Researcher: The target is a bacterial TIGR00725 family protein: MAAAEEVGRLVAERGGVIVTGGRFGVMEAASRGAKAADGLTVGFLPAMDPKTANAYVDLVFPTGLGRARNLLTARSCDALIMIGGSCGTLNELTIAYAEARPVVILKGSGGWADRIIPCLQDGKYLDERQTVEISIAETPSAAVEMAFALATDASREAIPDRP

The starting minibinder is: MRSLEEVLRWLEELSEALGVYIPINFYLDGFPKTEEEWEEALRKGKKREEVIRRYVRGEATWEEVLEEFRKHKKFDEKVKDIRFLSIV

Predicted starting complex, target first:
Amino acid sequence: MAAAEEVGRLVAERGGVIVTGGRFGVMEAASRGAKAADGLTVGFLPAMDPKTANAYVDLVFPTGLGRARNLLTARSCDALIMIGGSCGTLNELTIAYAEARPVVILKGSGGWADRIIPCLQDGKYLDERQTVEISIAETPSAAVEMAFALATDASREAIPDRP
Amino acid sequence: MRSLEEVLRWLEELSEALGVYIPINFYLDGFPKTEEEWEEALRKGKKREEVIRRYVRGEATWEEVLEEFRKHKKFDEKVKDIRFLSIV
């Protein structure tokens, strides 16, 4: 939670926008951190009711897609930062990787963020396709720095042809 | 590259394919706490949503979007070019 709040604050301080699933835990903490730095926050809810969003989301998309909403959080960004997480977080990681979107894993944040690291091929890929090199950050500050750097490069090179 | 525009276009395509409407809600003036505040947020948000969707479809200019948001500090000229970071 503290790491997520710090990441959210740092993204907002750099003028970025936080995108989450709009719910509890890491999502709420990151949104809270961004709001504390007067940042804009976005949430894609699994439900149709906008009132199910946590109190720190500025733009709410009540999609009604249930777990399929993970496609939106994974695809709506210039980069993805993975913090802790259960199977839903792993799902979003795999979608972002398959889409060749930049990914930064915050090491030491627990959950699947830590558990997936020893599983990476050559320390950076989820499979032999090598769609995108996964970065690993040791601190919230490093994670945000990497994500912004990667987001700039990806905007120039990595757009899949999916209008 | 503006992720928000890409997502909105994709949501439009998905909405048409499924025959559903996925609204956009705005809590830029604080999270609503009362039924009256919720009604106002939804009413105000409907107008903002309409102009954003027109912008994405090429039917409105970014200046028209900013006008509807009354130049809210979080929704200014730069927001269409901002980097979006998903935290998962």

Modeller: Every structure and effect here comes from computational prediction, with nothing measured in a lab.

Researcher: The first mutant carries V7E and N25D. Binder Val7 rests against target Ser76, while Asn25 touches target Pro50 and pairs backbones with Val60. What happens?

Modeller: Predicted affinity falls. The mutant cannot be placed reliably, so its contacts are unknown. Either new carboxylate may be costly to shield from water.

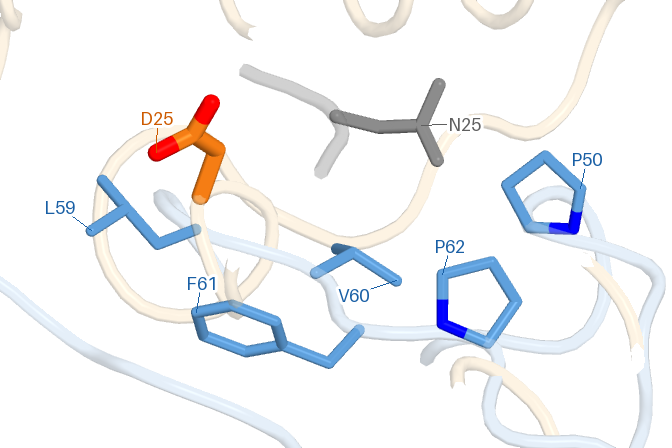
N25D overlaid on the parent's pose near target Pro50 and Val60, with the old side chain gray, the new one orange and target residues blue. Here and below, any dashes link polar atoms that lie close in one sampled model; the text follows the consensus of the predictions, so the two can differ.

Researcher: What about F84R? On the binder's strand, Phe84 lies against target Val17 and Val19, and its backbone hydrogen-bonds to Asp78.

Modeller: The swap is predicted to be harmful. No dependable binding geometry emerges, but charged arginine probably suits those nonpolar valines poorly.

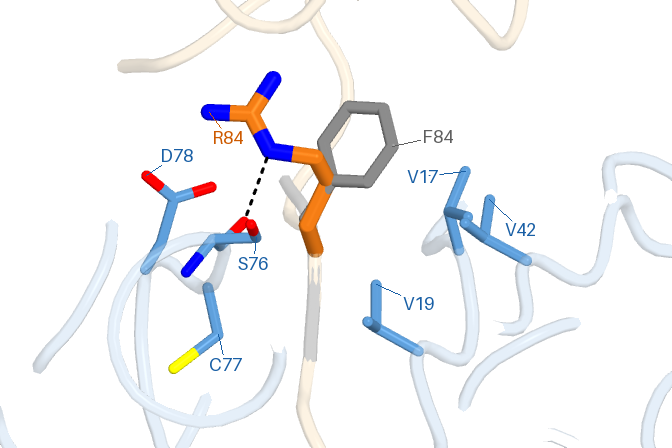
F84R beside target Val17, Val19 and Asp78.

Researcher: And Y21L with I82G, both in loops? Tyr21 has no lasting target contact, and Ile82 touches target Val17.

Modeller: Together they are predicted to be harmless, with no gain, so the parent stays. Gly82 grazes target Gly15, and binder Lys78 gains a hydrogen bond to target Asp38's backbone, perhaps offsetting the lost packing.

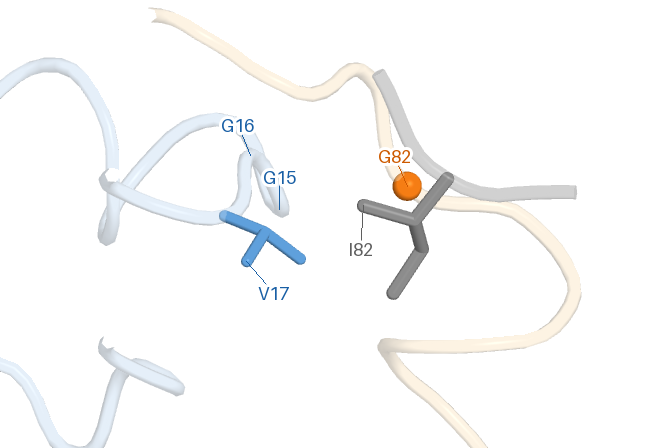
I82G beside target Gly15, Gly16 and Val17.

Researcher: How does S86L fare? This strand serine hydrogen-bonds to target Thr73's backbone, sits against Cys77 and Leu80, and pairs backbones with Ala79 and Ile81.

Modeller: It is computed to be unfavorable, leaving the binder's placement uncertain. Leucine cannot make the side-chain hydrogen bond and is probably too bulky here.

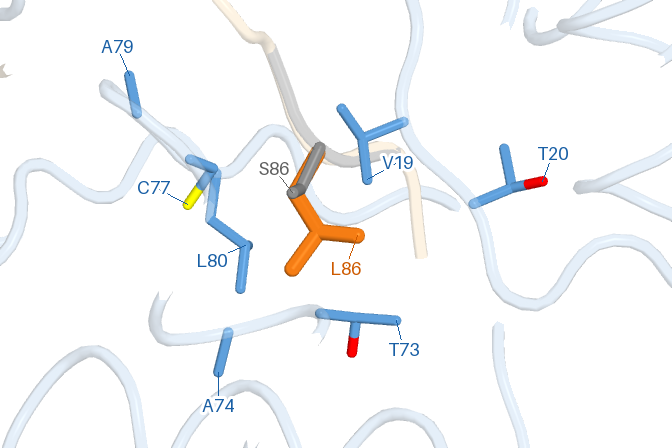
S86L among target Thr73, Cys77, Ala79 and Leu80.

Researcher: Take L4K with F84L. Leu4, in the first helix, has no regular target partner, and Phe84 covers target Val17 and Val19.

Modeller: Predicted affinity falls sharply, and no trustworthy complex results. Given the arginine mutant, position 84 may need the ring's size as well as its nonpolar character, though Lys4 could also disturb the binder's fold.

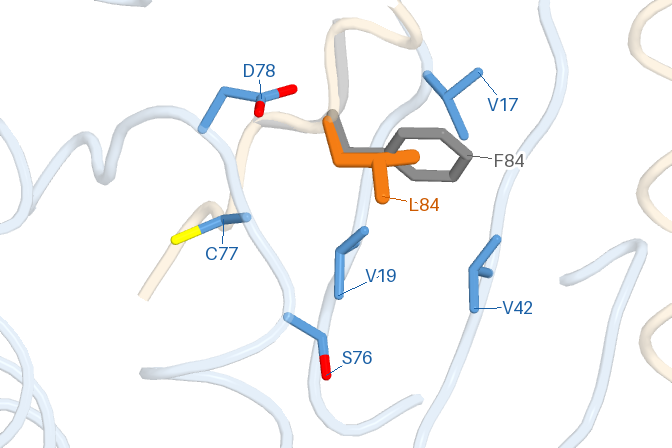
F84L beside target Val17, Val19 and Val42.

Researcher: What of L85V? Strand residue Leu85 contacts target Val11, Ala79, Ala147 and Phe148, pairing backbones with Val17 and Val19.

Modeller: The predicted effect is neutral, so the start remains the parent. Val85 keeps the pairing and meets target Val11, Ile81 and Phe148. A smaller, strand-friendly hydrophobic residue apparently suffices.

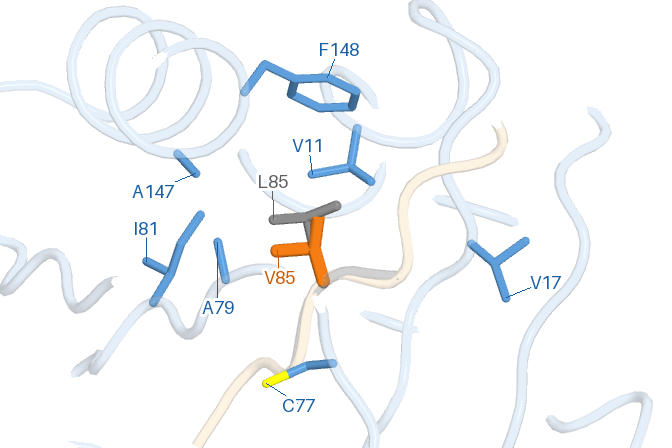
L85V among target Val11, Ile81 and Phe148.

Researcher: Next come the loop swaps V20I and I82T. Val20 makes no consistent target contact, while Ile82 leans on target Val17.

Modeller: Predicted affinity rises, making this the parent. Ile20 brushes target Leu65, and Thr82 lies against target Gly16 and Val17. Threonine keeps a branched shape and adds a hydroxyl, which may suit the nearby backbone, but either swap could be responsible.

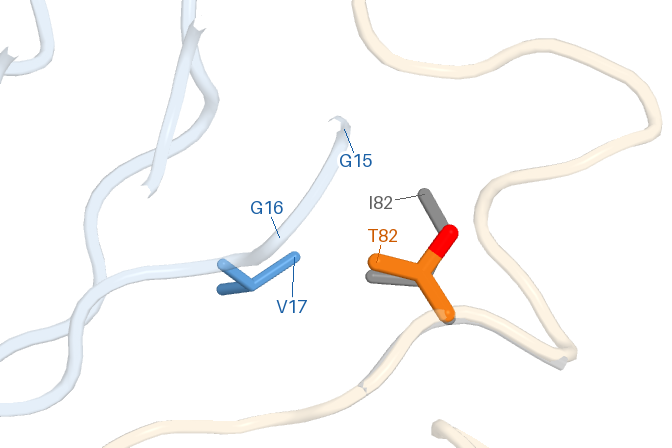
I82T beside target Gly15, Gly16 and Val17.

Researcher: And V7L with V79Y? Val7 contacts target Ser76, and Val79, in the fourth helix, only skims target Leu40.

Modeller: The pair is predicted to be helpful and carries forward. Tyr79 settles against target Val17 and Leu40 and hydrogen-bonds to Leu40's backbone. Leu7 lightly touches target Val42, Leu59, Phe61 and Ser76. Both larger residues plausibly reach surface that valine cannot, though their contributions are not separated.

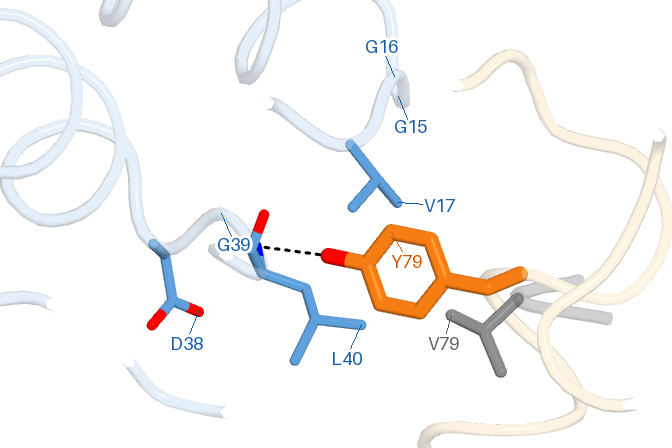
V79Y near target Val17 and Leu40.

Researcher: What does D76L do? Asp76, also in the fourth helix, has no stable contact with the target.

Modeller: Its predicted effect is positive, and it joins the parent. Leu76 only just reaches target Leu40, but neighboring binder Phe75 now rests on target Gly39 and Leu40. Removing the charge may help this helix settle against the nonpolar patch.

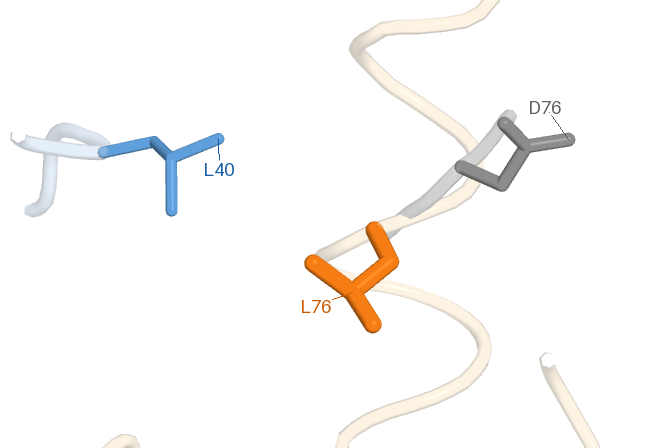
D76L near target Leu40.

Researcher: Consider W10Y with F31I. Trp10, in the first helix, spans target Leu72, Arg75 and Ser76. Loop residue Phe31 covers target Ala53, Asn54 and Ala55.

Modeller: This mutant is computed to be unfavorable and is set aside. Tyr10 trades that packing for a hydrogen bond to target Arg75, and Ile31 retains only target Ala55. Reduced coverage at either site could explain the loss.

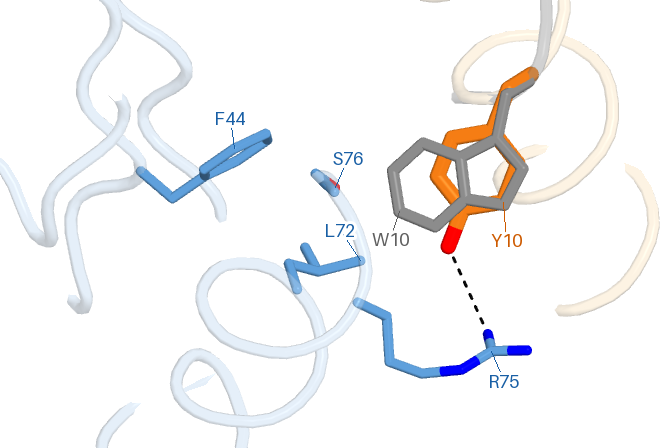
W10Y beside target Leu72, Arg75 and Ser76.

Researcher: How about P23W and T82N? In the binder's loops, Pro23 touches target Pro62, while Thr82 now hydrogen-bonds to target Gly15's backbone and contacts Val17.

Modeller: The predicted effect is strongly negative, so neither is kept. Trp23 reaches target Pro50 as well as Pro62, but binder Ile22 loses target Thr63. Asn82 keeps the hydrogen bond without the Val17 contact. Proline's rigidity, threonine's methyl group or both may matter.

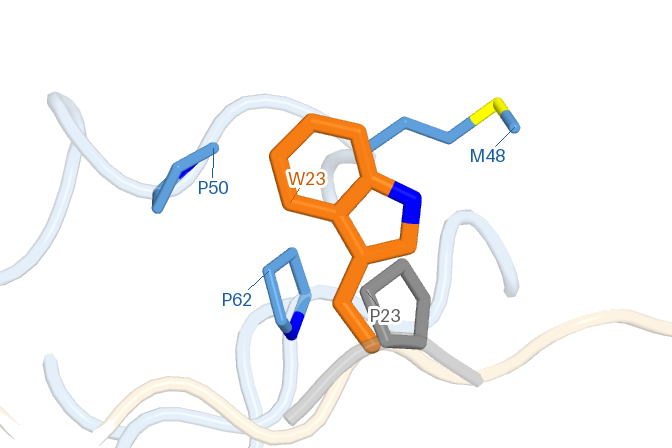
P23W near target Met48, Pro50 and Pro62.

Researcher: Then L11I with F75Y? Leu11, in the first helix, meets target Phe44 and Phe61, and Phe75 lies over target Asp38, Gly39 and Leu40.

Modeller: The combination is computed to be favorable and becomes the parent. Ile11 keeps both rings and adds target Leu72, while Tyr75 hydrogen-bonds to the target backbone at Asp38, Gly39 and Leu40. A hydroxyl likely suits that loop's available backbone groups, though isoleucine's fit may contribute too.

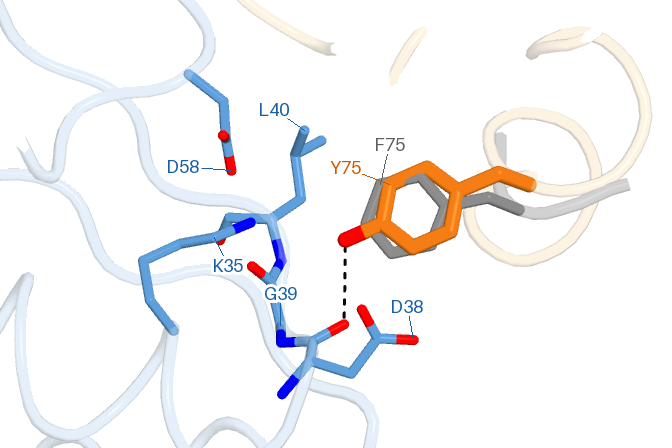
F75Y beside target Asp38, Gly39 and Leu40.

Researcher: What about F31Y, where the binder's ring covers target Ala53, Asn54 and Ala55?

Modeller: Predicted affinity is essentially unchanged, and the parent keeps Phe31. Tyr31 hydrogen-bonds to the backbone of target Lys51 and Ala53 while still touching Asn54 and Ala55. Those bonds may merely replace ones made with water.

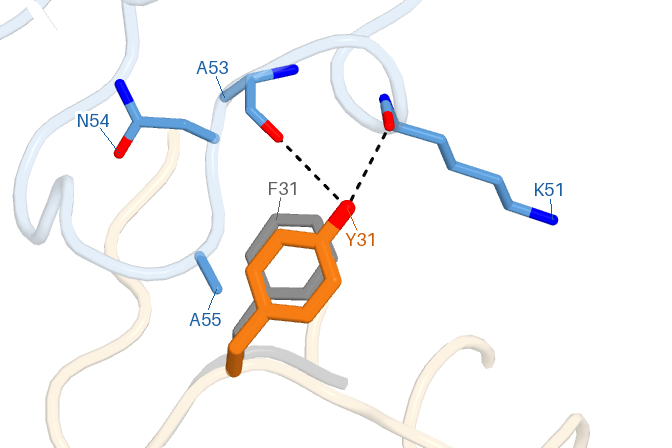
F31Y beside target Lys51, Ala53, Asn54 and Ala55.

Researcher: And L28I with Y75N? Loop residue Leu28 rests on target Asp58, and Tyr75 bonds to the target backbone from Asp38 to Leu40.

Modeller: They are predicted to be very harmful, and the parent stands. Ile28 only grazes target Leu40 and Asp58, Asn75 holds no lasting contact, and binder Lys78 loses a salt bridge to target Asp38. Asparagine is probably too short to reach the loop, although the change at 28 may share the blame.

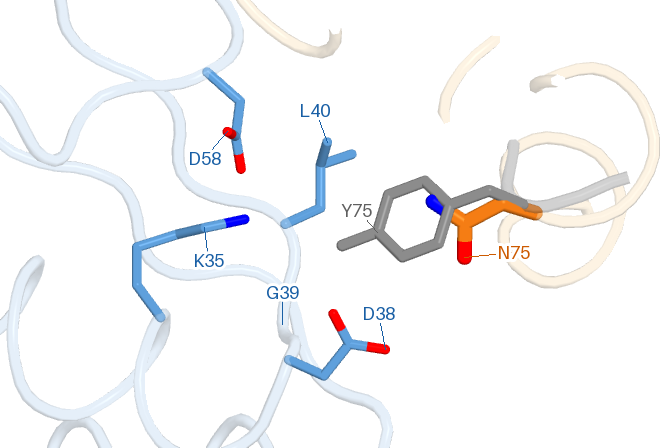
Y75N with target Asp38, Gly39, Leu40 and Asp58.

Researcher: What happens with I11L and F26K? Ile11 contacts target Phe44, Phe61 and Leu72, and loop residue Phe26 sits on target Leu59.

Modeller: Predicted affinity falls steeply. Leu11 loses target Leu72, and Lys26 leaves target Leu59, scarcely touching Asp58. Since earlier parents accommodate Leu11, I suspect the lost aromatic packing at 26, but this pair does not isolate it.

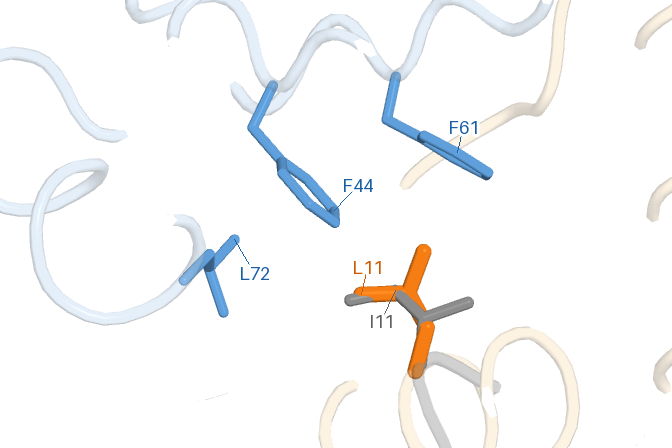
I11L among target Phe44, Phe61 and Leu72.

Researcher: Which design comes out best overall?

Modeller: The current parent, carrying V7L, L11I, V20I, F75Y, D76L, V79Y and I82T, is predicted to bind far better than the start: MRSLEELLRWIEELSEALGIYIPINFYLDGFPKTEEEWEEALRKGKKREEVIRRYVRGEATWEEVLEEFRKHKKYLEKYKDTRFLSIV

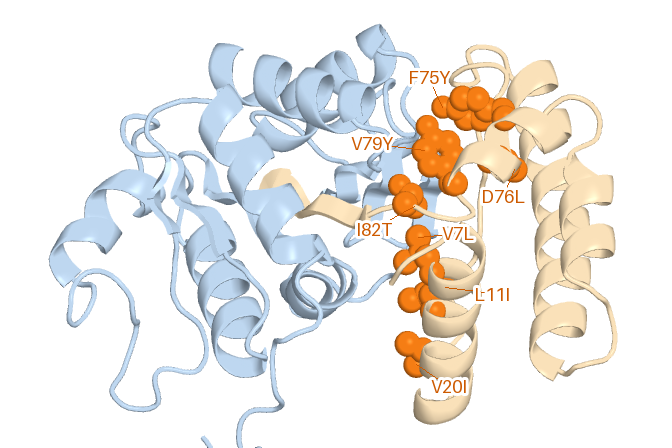
The whole final complex, with the target pale blue, the binder pale orange and side chains that differ from the start as orange spheres.

Researcher: So what does this target want from a binder?

Modeller: The predictions favor a binder strand, residues 83 to 88, paired with the target backbone around Val17 to Val19 and Asp78 to Ile83. It does best with aromatic Phe84, leucine or valine at 85, and small, hydrogen-bonding Ser86.

They also favor nonpolar cover for target Phe44, Leu59, Phe61 and Leu72, supplied by binder Trp10, Ile11 and Phe26. Around target Leu40, they prefer tyrosines at 75 and 79, long enough to reach the backbone, with leucine rather than aspartate at 76. Binder Pro23, Thr82 and a ring at 31 complete the picture, though many of these preferences rest on paired swaps.

They argue against charge on nonpolar patches, bulk at 86, and trading broad aromatic contacts for smaller side chains. An extra hydrogen bond alone does not guarantee a predicted gain.